# A minibinder for a DUF7674 protein, mutation by mutation

A tyrosine, the first of two neighbours on one helix, was the most distinctive residue of the site on this target, a DUF7674 domain-containing protein from Bacillota. Nothing here was measured; structures and binding effects alike were computational predictions.

Target sequence: MSKKSEEFFRIMLDFLPSAEDEYRESIEYYGEVLETIIIERVFMPKIIKLLSEEKNINLLESIFKYFEEVSTDKDVHLKSIFSTTVLEVLGNDRLILGTAQKYMGTKTIRLQIEADRALGRI

Starting minibinder, 69 residues: MTKTEEFQRAVADKAERLLAYLQSKLRAGEELNPADVQQLISLWEAMLKDDPERAELLANMPDVVAAVQ

In silico complex, binder last:
């Protein structure tokens, strides 16, 4: 796991402190940090819930501001896991994606299009 | 489903989706991102611990195996 990936998980746990127990459970089971599994099973359900409810706008704005930083980062590993987890999951549902796009910056939108095209969705 | 089965299914499901994604890129003539390949390797190793027969099935996809070498 790279330093940028470690930072990503720390920041996500700060945004989503309720994920702490599930994060530790995943590491205990696998004996390591399986990055894509944690993102898709631990973080993304909570992000989907925030998007579906839109009750905590400030948190959504903060998360997607950070996602724009990730989308512009030079670290290829971080962008790879971001595209194949966060953006893959956000693209699964047209309504969720439509809501998420309200918070996305320009670089995140561009990466979303690239991910959806690679998955054959567009 | 038990917690163990949920964890095993999660790894297998992600590995299958990531393999399909990489195969799609190869069919399009695109160069594979080494980071994506490394993620697949990590998932494959986790699957070997849980279900060696399934991990062997994924390893027998010769176009992706060639791309990771």

The binder's first helix ran from target Tyr29 and Tyr30, past Ile37 and Glu40, to Ala118 and Leu119, while its second lay by target His77, Ser80 and Ile81. Each mutant was made from, and compared with, the best binder so far, the working design.

## Glutamine in place of Lys14

Predicted binding by this mutant trailed that of the working design badly. Lys14 had formed salt bridges with target Glu40 and Glu88 and hydrogen-bonded to the Thr84 backbone. Glutamine kept the packing and hydrogen-bonded to target Thr36 and Glu40, but a neutral amide was probably a poor substitute for a cation between carboxylates.

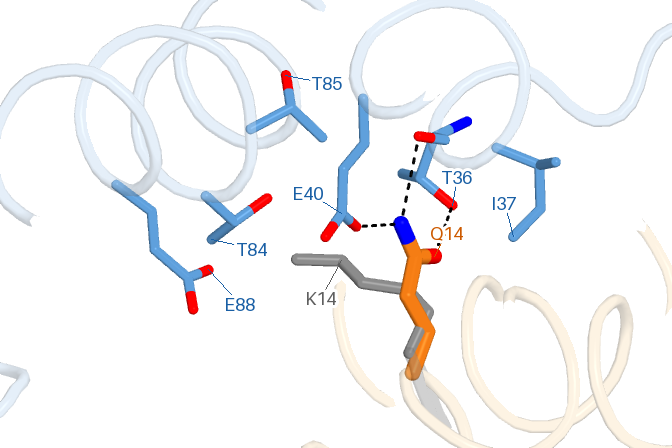
Glutamine (orange) in place of Lys14 (gray), with target residues including Glu40, Thr84 and Glu88 (blue). The close-ups each come from a single predicted structure, whose polar contacts are dashed; a bond that most other predictions lack is treated as absent in the text.

## Lysine in place of Arg17

With lysine here, computed affinity fell steeply. Arg17 had also bridged target Glu40 and Glu88, whereas lysine only grazed Glu88. Since the charge was unchanged, arginine's longer reach and broad guanidinium group were likely what let it engage both acids.

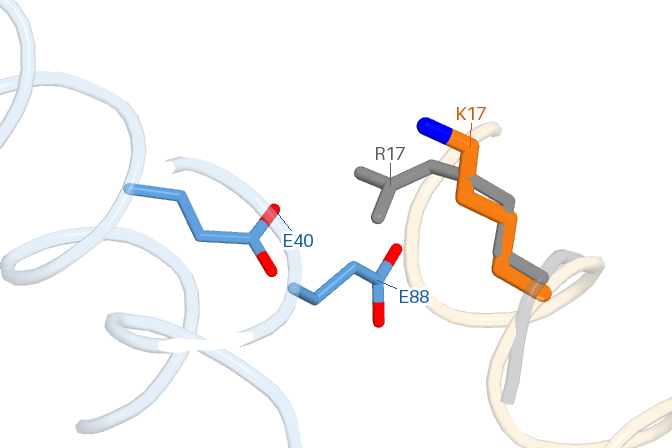
Lysine in place of Arg17, with target Glu40 and Glu88.

## Tyrosine in place of Phe7

The modelled mutant looked like neither a better nor a worse binder, and Phe7 stayed. Either ring rested against target Glu25, Tyr29 and Tyr30, with a backbone hydrogen bond to Tyr30. Tyrosine added a hydrogen bond to Glu25, which perhaps only replaced one with water.

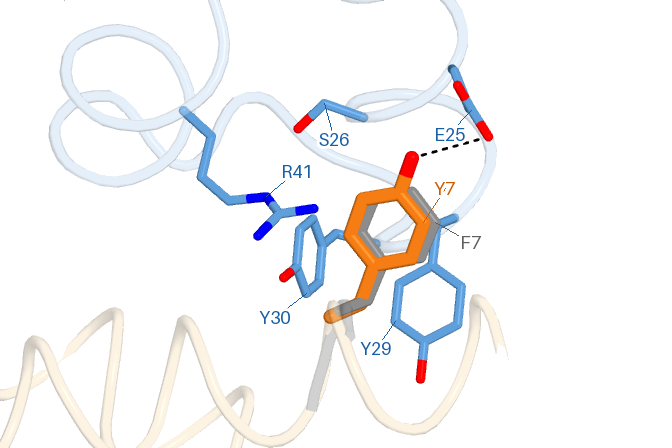
Tyrosine in place of Phe7, with target Glu25, Tyr29 and Tyr30.

## Proline in place of Leu18

The predicted consequence was greatly weakened binding. Leu18 had hardly touched target Thr84, yet the mutant could not be placed reliably on the target at all. Proline lacks the amide hydrogen a helix needs, so it probably distorted the binder's first helix.

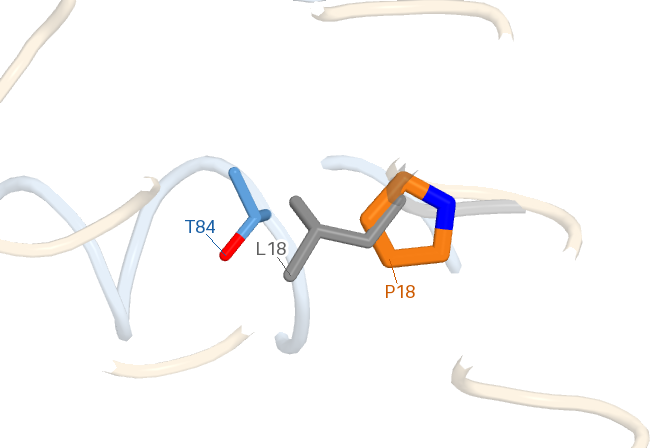
Proline in place of Leu18, overlaid on the working design's pose, with target Thr84.

## Methionine in place of Val11

Computed binding resembled that of the working design, which kept its valine. Val11 had sat against target Tyr30 and Ile37; methionine held on to Tyr30 but exchanged Ile37 for Leu34. That appeared to be an even trade of hydrophobic contacts.

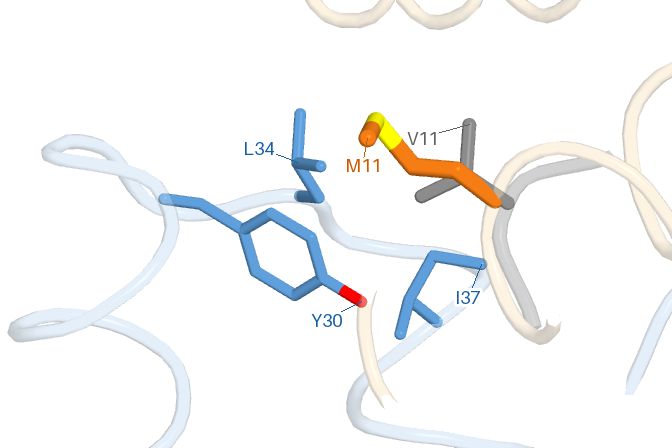
Methionine in place of Val11, with target Tyr30, Leu34 and Ile37.

## Aspartate in place of Ala46

When aspartate went into the second helix, predicted affinity fell. Ala46 had only brushed target Leu34, and aspartate packed against it. The closer contact probably cost more than it returned, because a carboxylate beside leucine gives up water without gaining a polar partner.

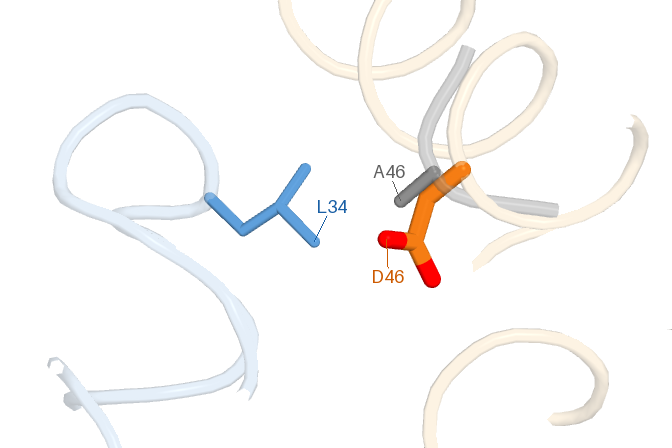
Aspartate in place of Ala46, with target Leu34.

## Glutamine in place of Glu45

This mutant looked about as good a binder as the working design in the prediction, and was not adopted. Neither side chain made lasting contact with the target from this spot on the second helix, which presumably left the charge with little to do.

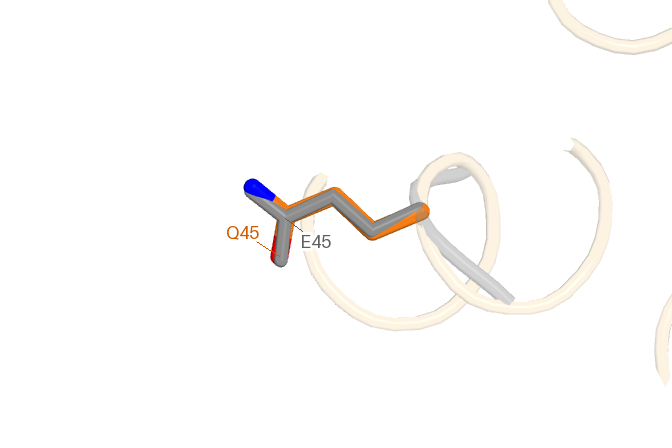
Glutamine in place of Glu45, with no target residue near enough to draw.

## Isoleucine in place of Val11

The computed result was weakened binding. Isoleucine retained valine's contacts with target Tyr30 and Ile37 and added Leu34, so the contacts did not explain the loss. Size alone seemed an unlikely cause, since methionine had been tolerated; a larger side chain branched near the backbone may have fitted less comfortably.

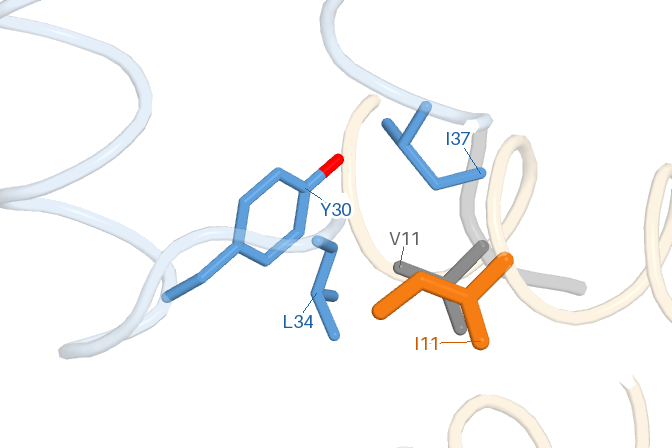
Isoleucine in place of Val11, with target Tyr30, Leu34 and Ile37.

## Isoleucine in place of Phe7

Modelled binding lagged behind that of the working design. Isoleucine still met target Tyr29 and Tyr30, but lost the ring's contact with Glu25 and the backbone hydrogen bond to Tyr30. A short, branched side chain apparently covered this patch less well, despite being hydrophobic.

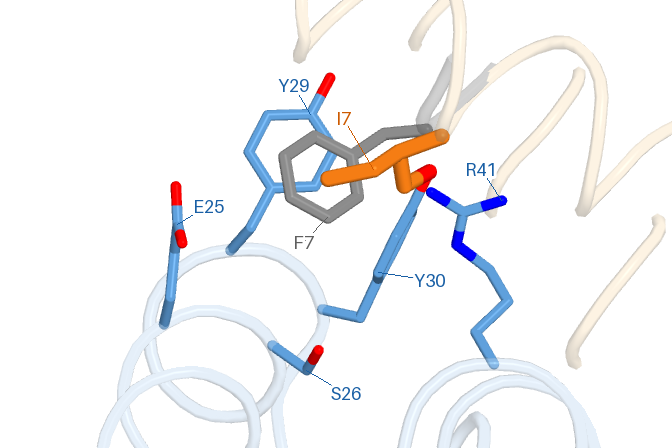
Isoleucine in place of Phe7, with target Glu25, Tyr29 and Tyr30.

## Lysine in place of Ser42

Putting lysine here raised predicted affinity, and this mutant became the working design. From the second helix, Ser42 had scarcely reached target Leu34. Lysine lay against that leucine and formed a salt bridge with Glu32 in the same loop. A hydrocarbon stem with a charged tip seemed well suited to a loop offering both grease and an acid.

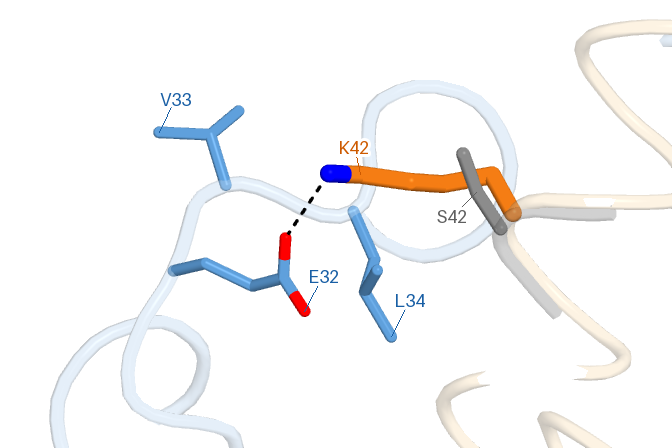
Lysine in place of Ser42, with target Glu32, Val33 and Leu34.

## Proline in place of Phe7

In the model, this looked like a worse binder than the new working design. Proline kept the contact with target Tyr29 and the backbone hydrogen bond to Tyr30, but no longer packed against Glu25 or Tyr30. Binder Lys3 also lost its salt bridge to target Glu25. Both lost surface and a disturbed helix could have contributed.

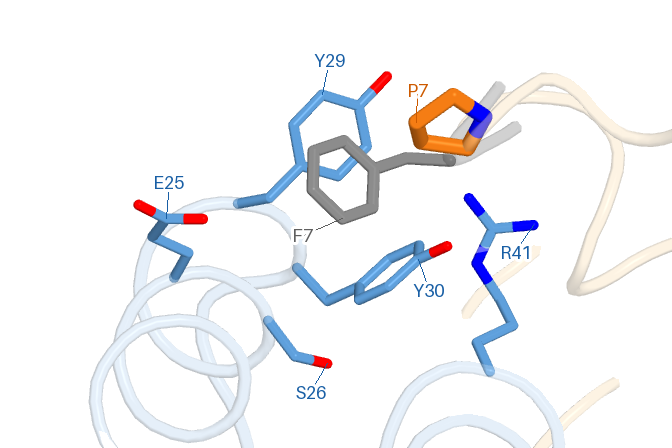
Proline in place of Phe7, with target Glu25, Tyr29 and Tyr30.

## Lysine in place of Phe7

The predicted outcome was preserved binding, and Phe7 was retained. Like the ring, lysine lay along target Tyr29 and Tyr30 and kept the backbone hydrogen bond. It also formed a salt bridge with target Glu25, although binder Lys42 lost its own to target Glu32. An aromatic ring was apparently not essential here.

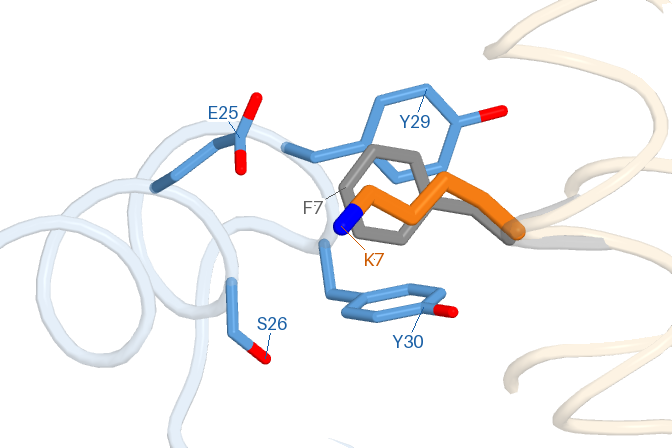
Lysine in place of Phe7, with target Glu25, Tyr29 and Tyr30.

## Aspartate in place of Thr4

Computed binding surpassed that of the working design, so Asp4 was carried forward alongside Lys42. Threonine had simply leaned on target Tyr29; aspartate kept that contact and added a hydrogen bond. A carboxylate is a good acceptor for a tyrosine hydroxyl, which plausibly explained the gain. Farther along, binder Leu18 and Lys25 settled against target Thr84 and Ala118, respectively.

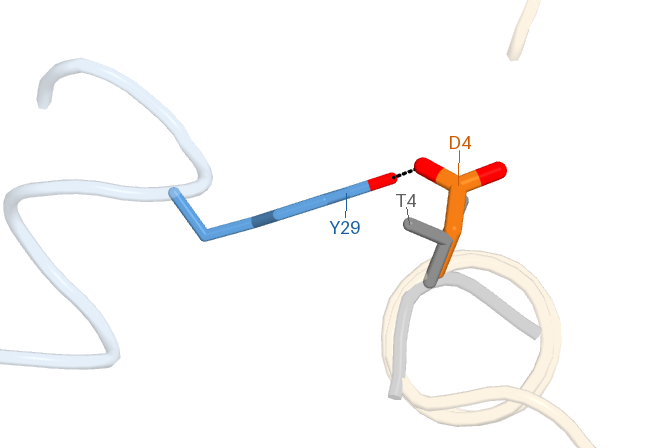
Aspartate in place of Thr4, with target Tyr29.

## Lysine in place of Glu6

With this charge reversed, predicted affinity dropped. Glu6 had paired with target Arg41 in the starting design but by now touched it only lightly, and lysine found no steady partner. So small a change in contacts explained little, though longer-range repulsion from Arg41 may have played a part.

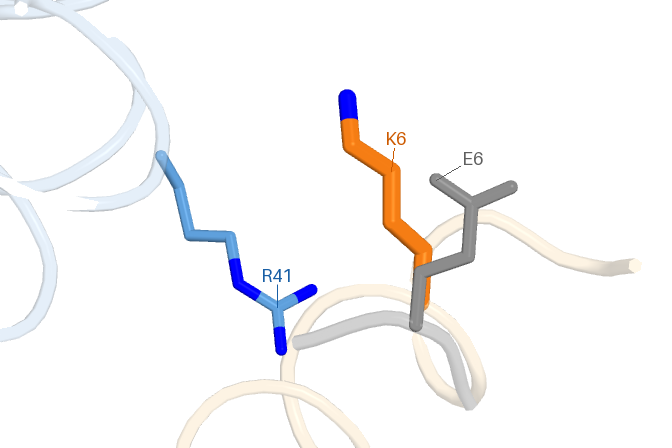
Lysine in place of Glu6, with target Arg41.

## Methionine in place of Phe7

The modelled mutant appeared to bind no better and no worse, and the working design stood. Methionine gave up target Glu25 but preserved the packing against Tyr29 and Tyr30 and the backbone hydrogen bond. Its flexible chain seemed an adequate stand-in for the ring.

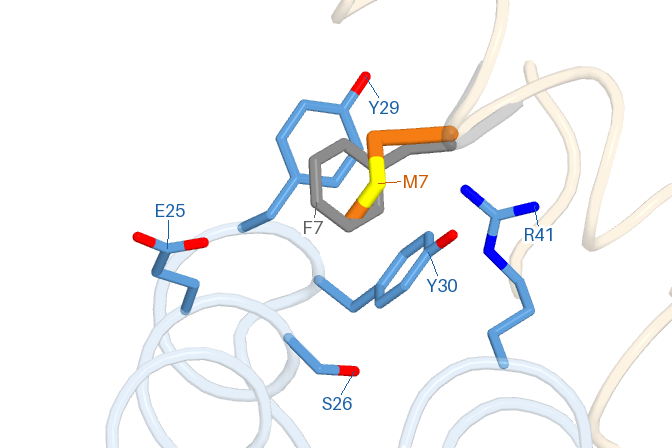
Methionine in place of Phe7, with target Glu25, Tyr29 and Tyr30.

## Aspartate in place of Lys3

The computed consequence was much weaker binding. Lys3 had made a salt bridge with target Glu25, while aspartate made no stable contact, and binder Phe7 came away from Glu25 too. Attraction had probably turned into repulsion, loosening this end of the helix.

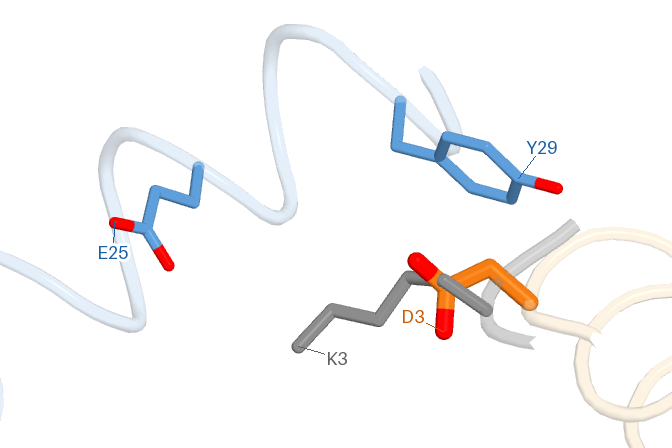
Aspartate in place of Lys3, with target Glu25 and Tyr29.

## Aspartate in place of Leu18

Predicted binding fell far short of the working design's. Leu18 had been resting on target Thr84; aspartate lost that contact and brought a negative charge close to target Glu88. Repulsion there was a likely cause, perhaps compounded by aspartate's poor fit in helices.

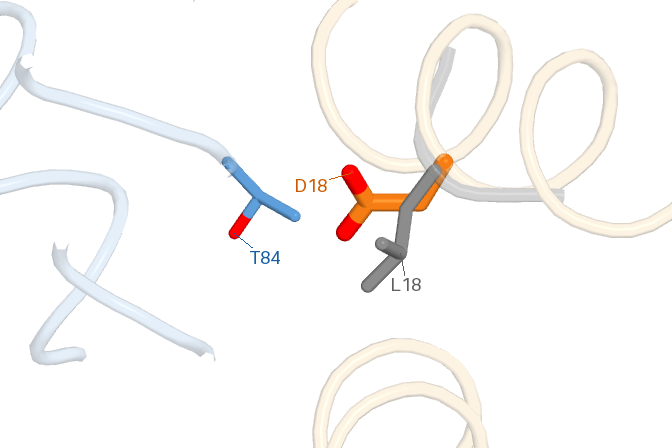
Aspartate in place of Leu18, with target Thr84.

## Tryptophan in place of Tyr21

When tryptophan went in, computed affinity fell sharply. Tyr21 had nestled against target Thr84, Ala118 and Leu119, and the larger ring kept these while adding Ser83 and Ala115. Elsewhere, binder Ala10 left target Ile37, but that had also happened in tolerated mutants. The contacts therefore gave no clear explanation.

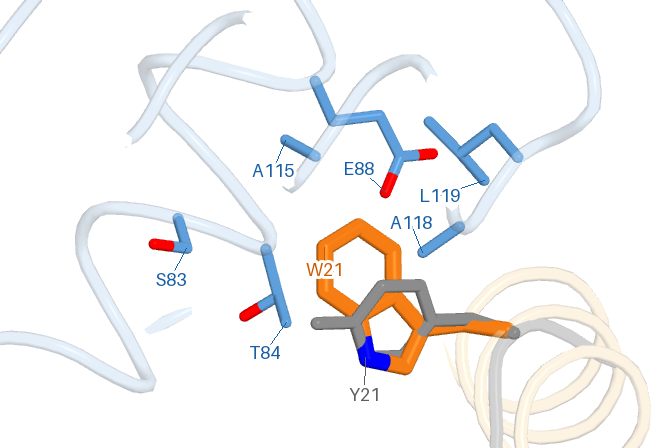
Tryptophan in place of Tyr21, with target Ser83, Thr84, Ala115, Ala118 and Leu119.

## Arginine in place of Phe7

This mutant looked like a far worse binder in the prediction. Arginine kept the ring's contacts with target Tyr29 and Tyr30 and formed a salt bridge with Glu25, just as the tolerated lysine had, so its own contacts did not account for the loss. Binder Asp4, absent when lysine was tried, lost its hydrogen bond to target Tyr29, which may have contributed.

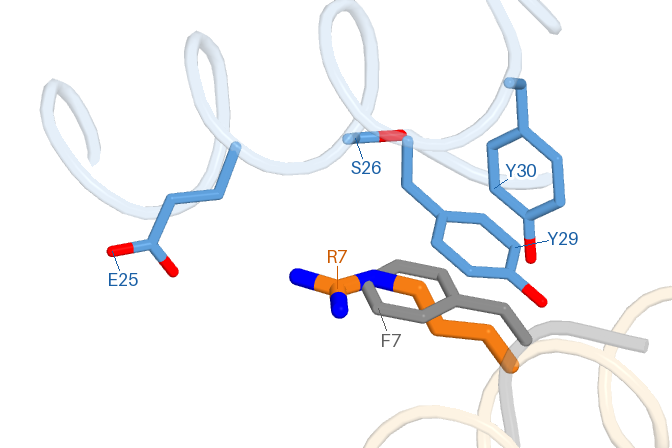
Arginine in place of Phe7, with target Glu25, Tyr29 and Tyr30.

## The final design

The best design carried aspartate in place of Thr4 and lysine in place of Ser42. It was predicted to bind far better than the starting design, with a confidently modelled interface. In that model, binder Lys42 still lay against target Leu34 but lacked the salt bridge to Glu32, making the packing its more consistent feature.

Final sequence: MTKDEEFQRAVADKAERLLAYLQSKLRAGEELNPADVQQLIKLWEAMLKDDPERAELLANMPDVVAAVQ

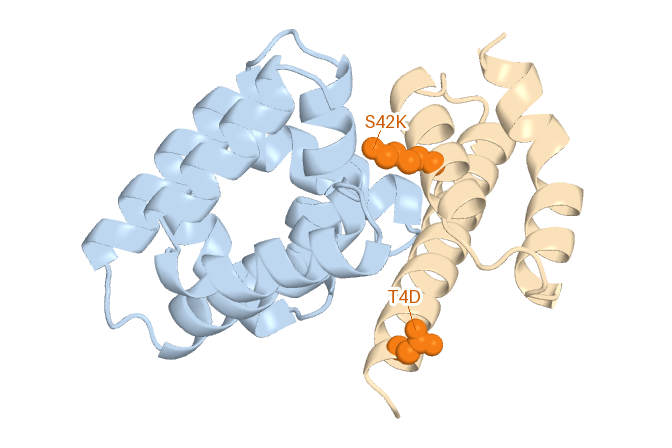
The final complex, with the target pale blue, the binder pale orange, and binder Asp4 and Lys42 as orange spheres.

## What this target wants from a binder

The predictions favored well-placed positive charges on the binder's first helix: Lys14 and Arg17 against target Glu40 and Glu88, and Lys3 against target Glu25. At position 17, charge alone was not enough. Among these sat the binder's packing residues, with valine or methionine preferred at 11, leucine at 18 and tyrosine at 21.

Against target Tyr29 and Tyr30, binder position 7 accepted phenylalanine, tyrosine, methionine or lysine, but fared worse with isoleucine, proline and especially arginine. The predicted gains came from building on modest contacts, with aspartate at 4 hydrogen-bonding to target Tyr29 and lysine at 42 reaching the target's Leu34 loop.

The predictions disfavored proline in the first helix, aspartate at binder positions 3, 18 and 46, where it faced an acid or a leucine, and lysine at 6, near target Arg41. They also disfavored isoleucine at 11 and tryptophan at 21, both of which touched more of the target yet were expected to bind it less well.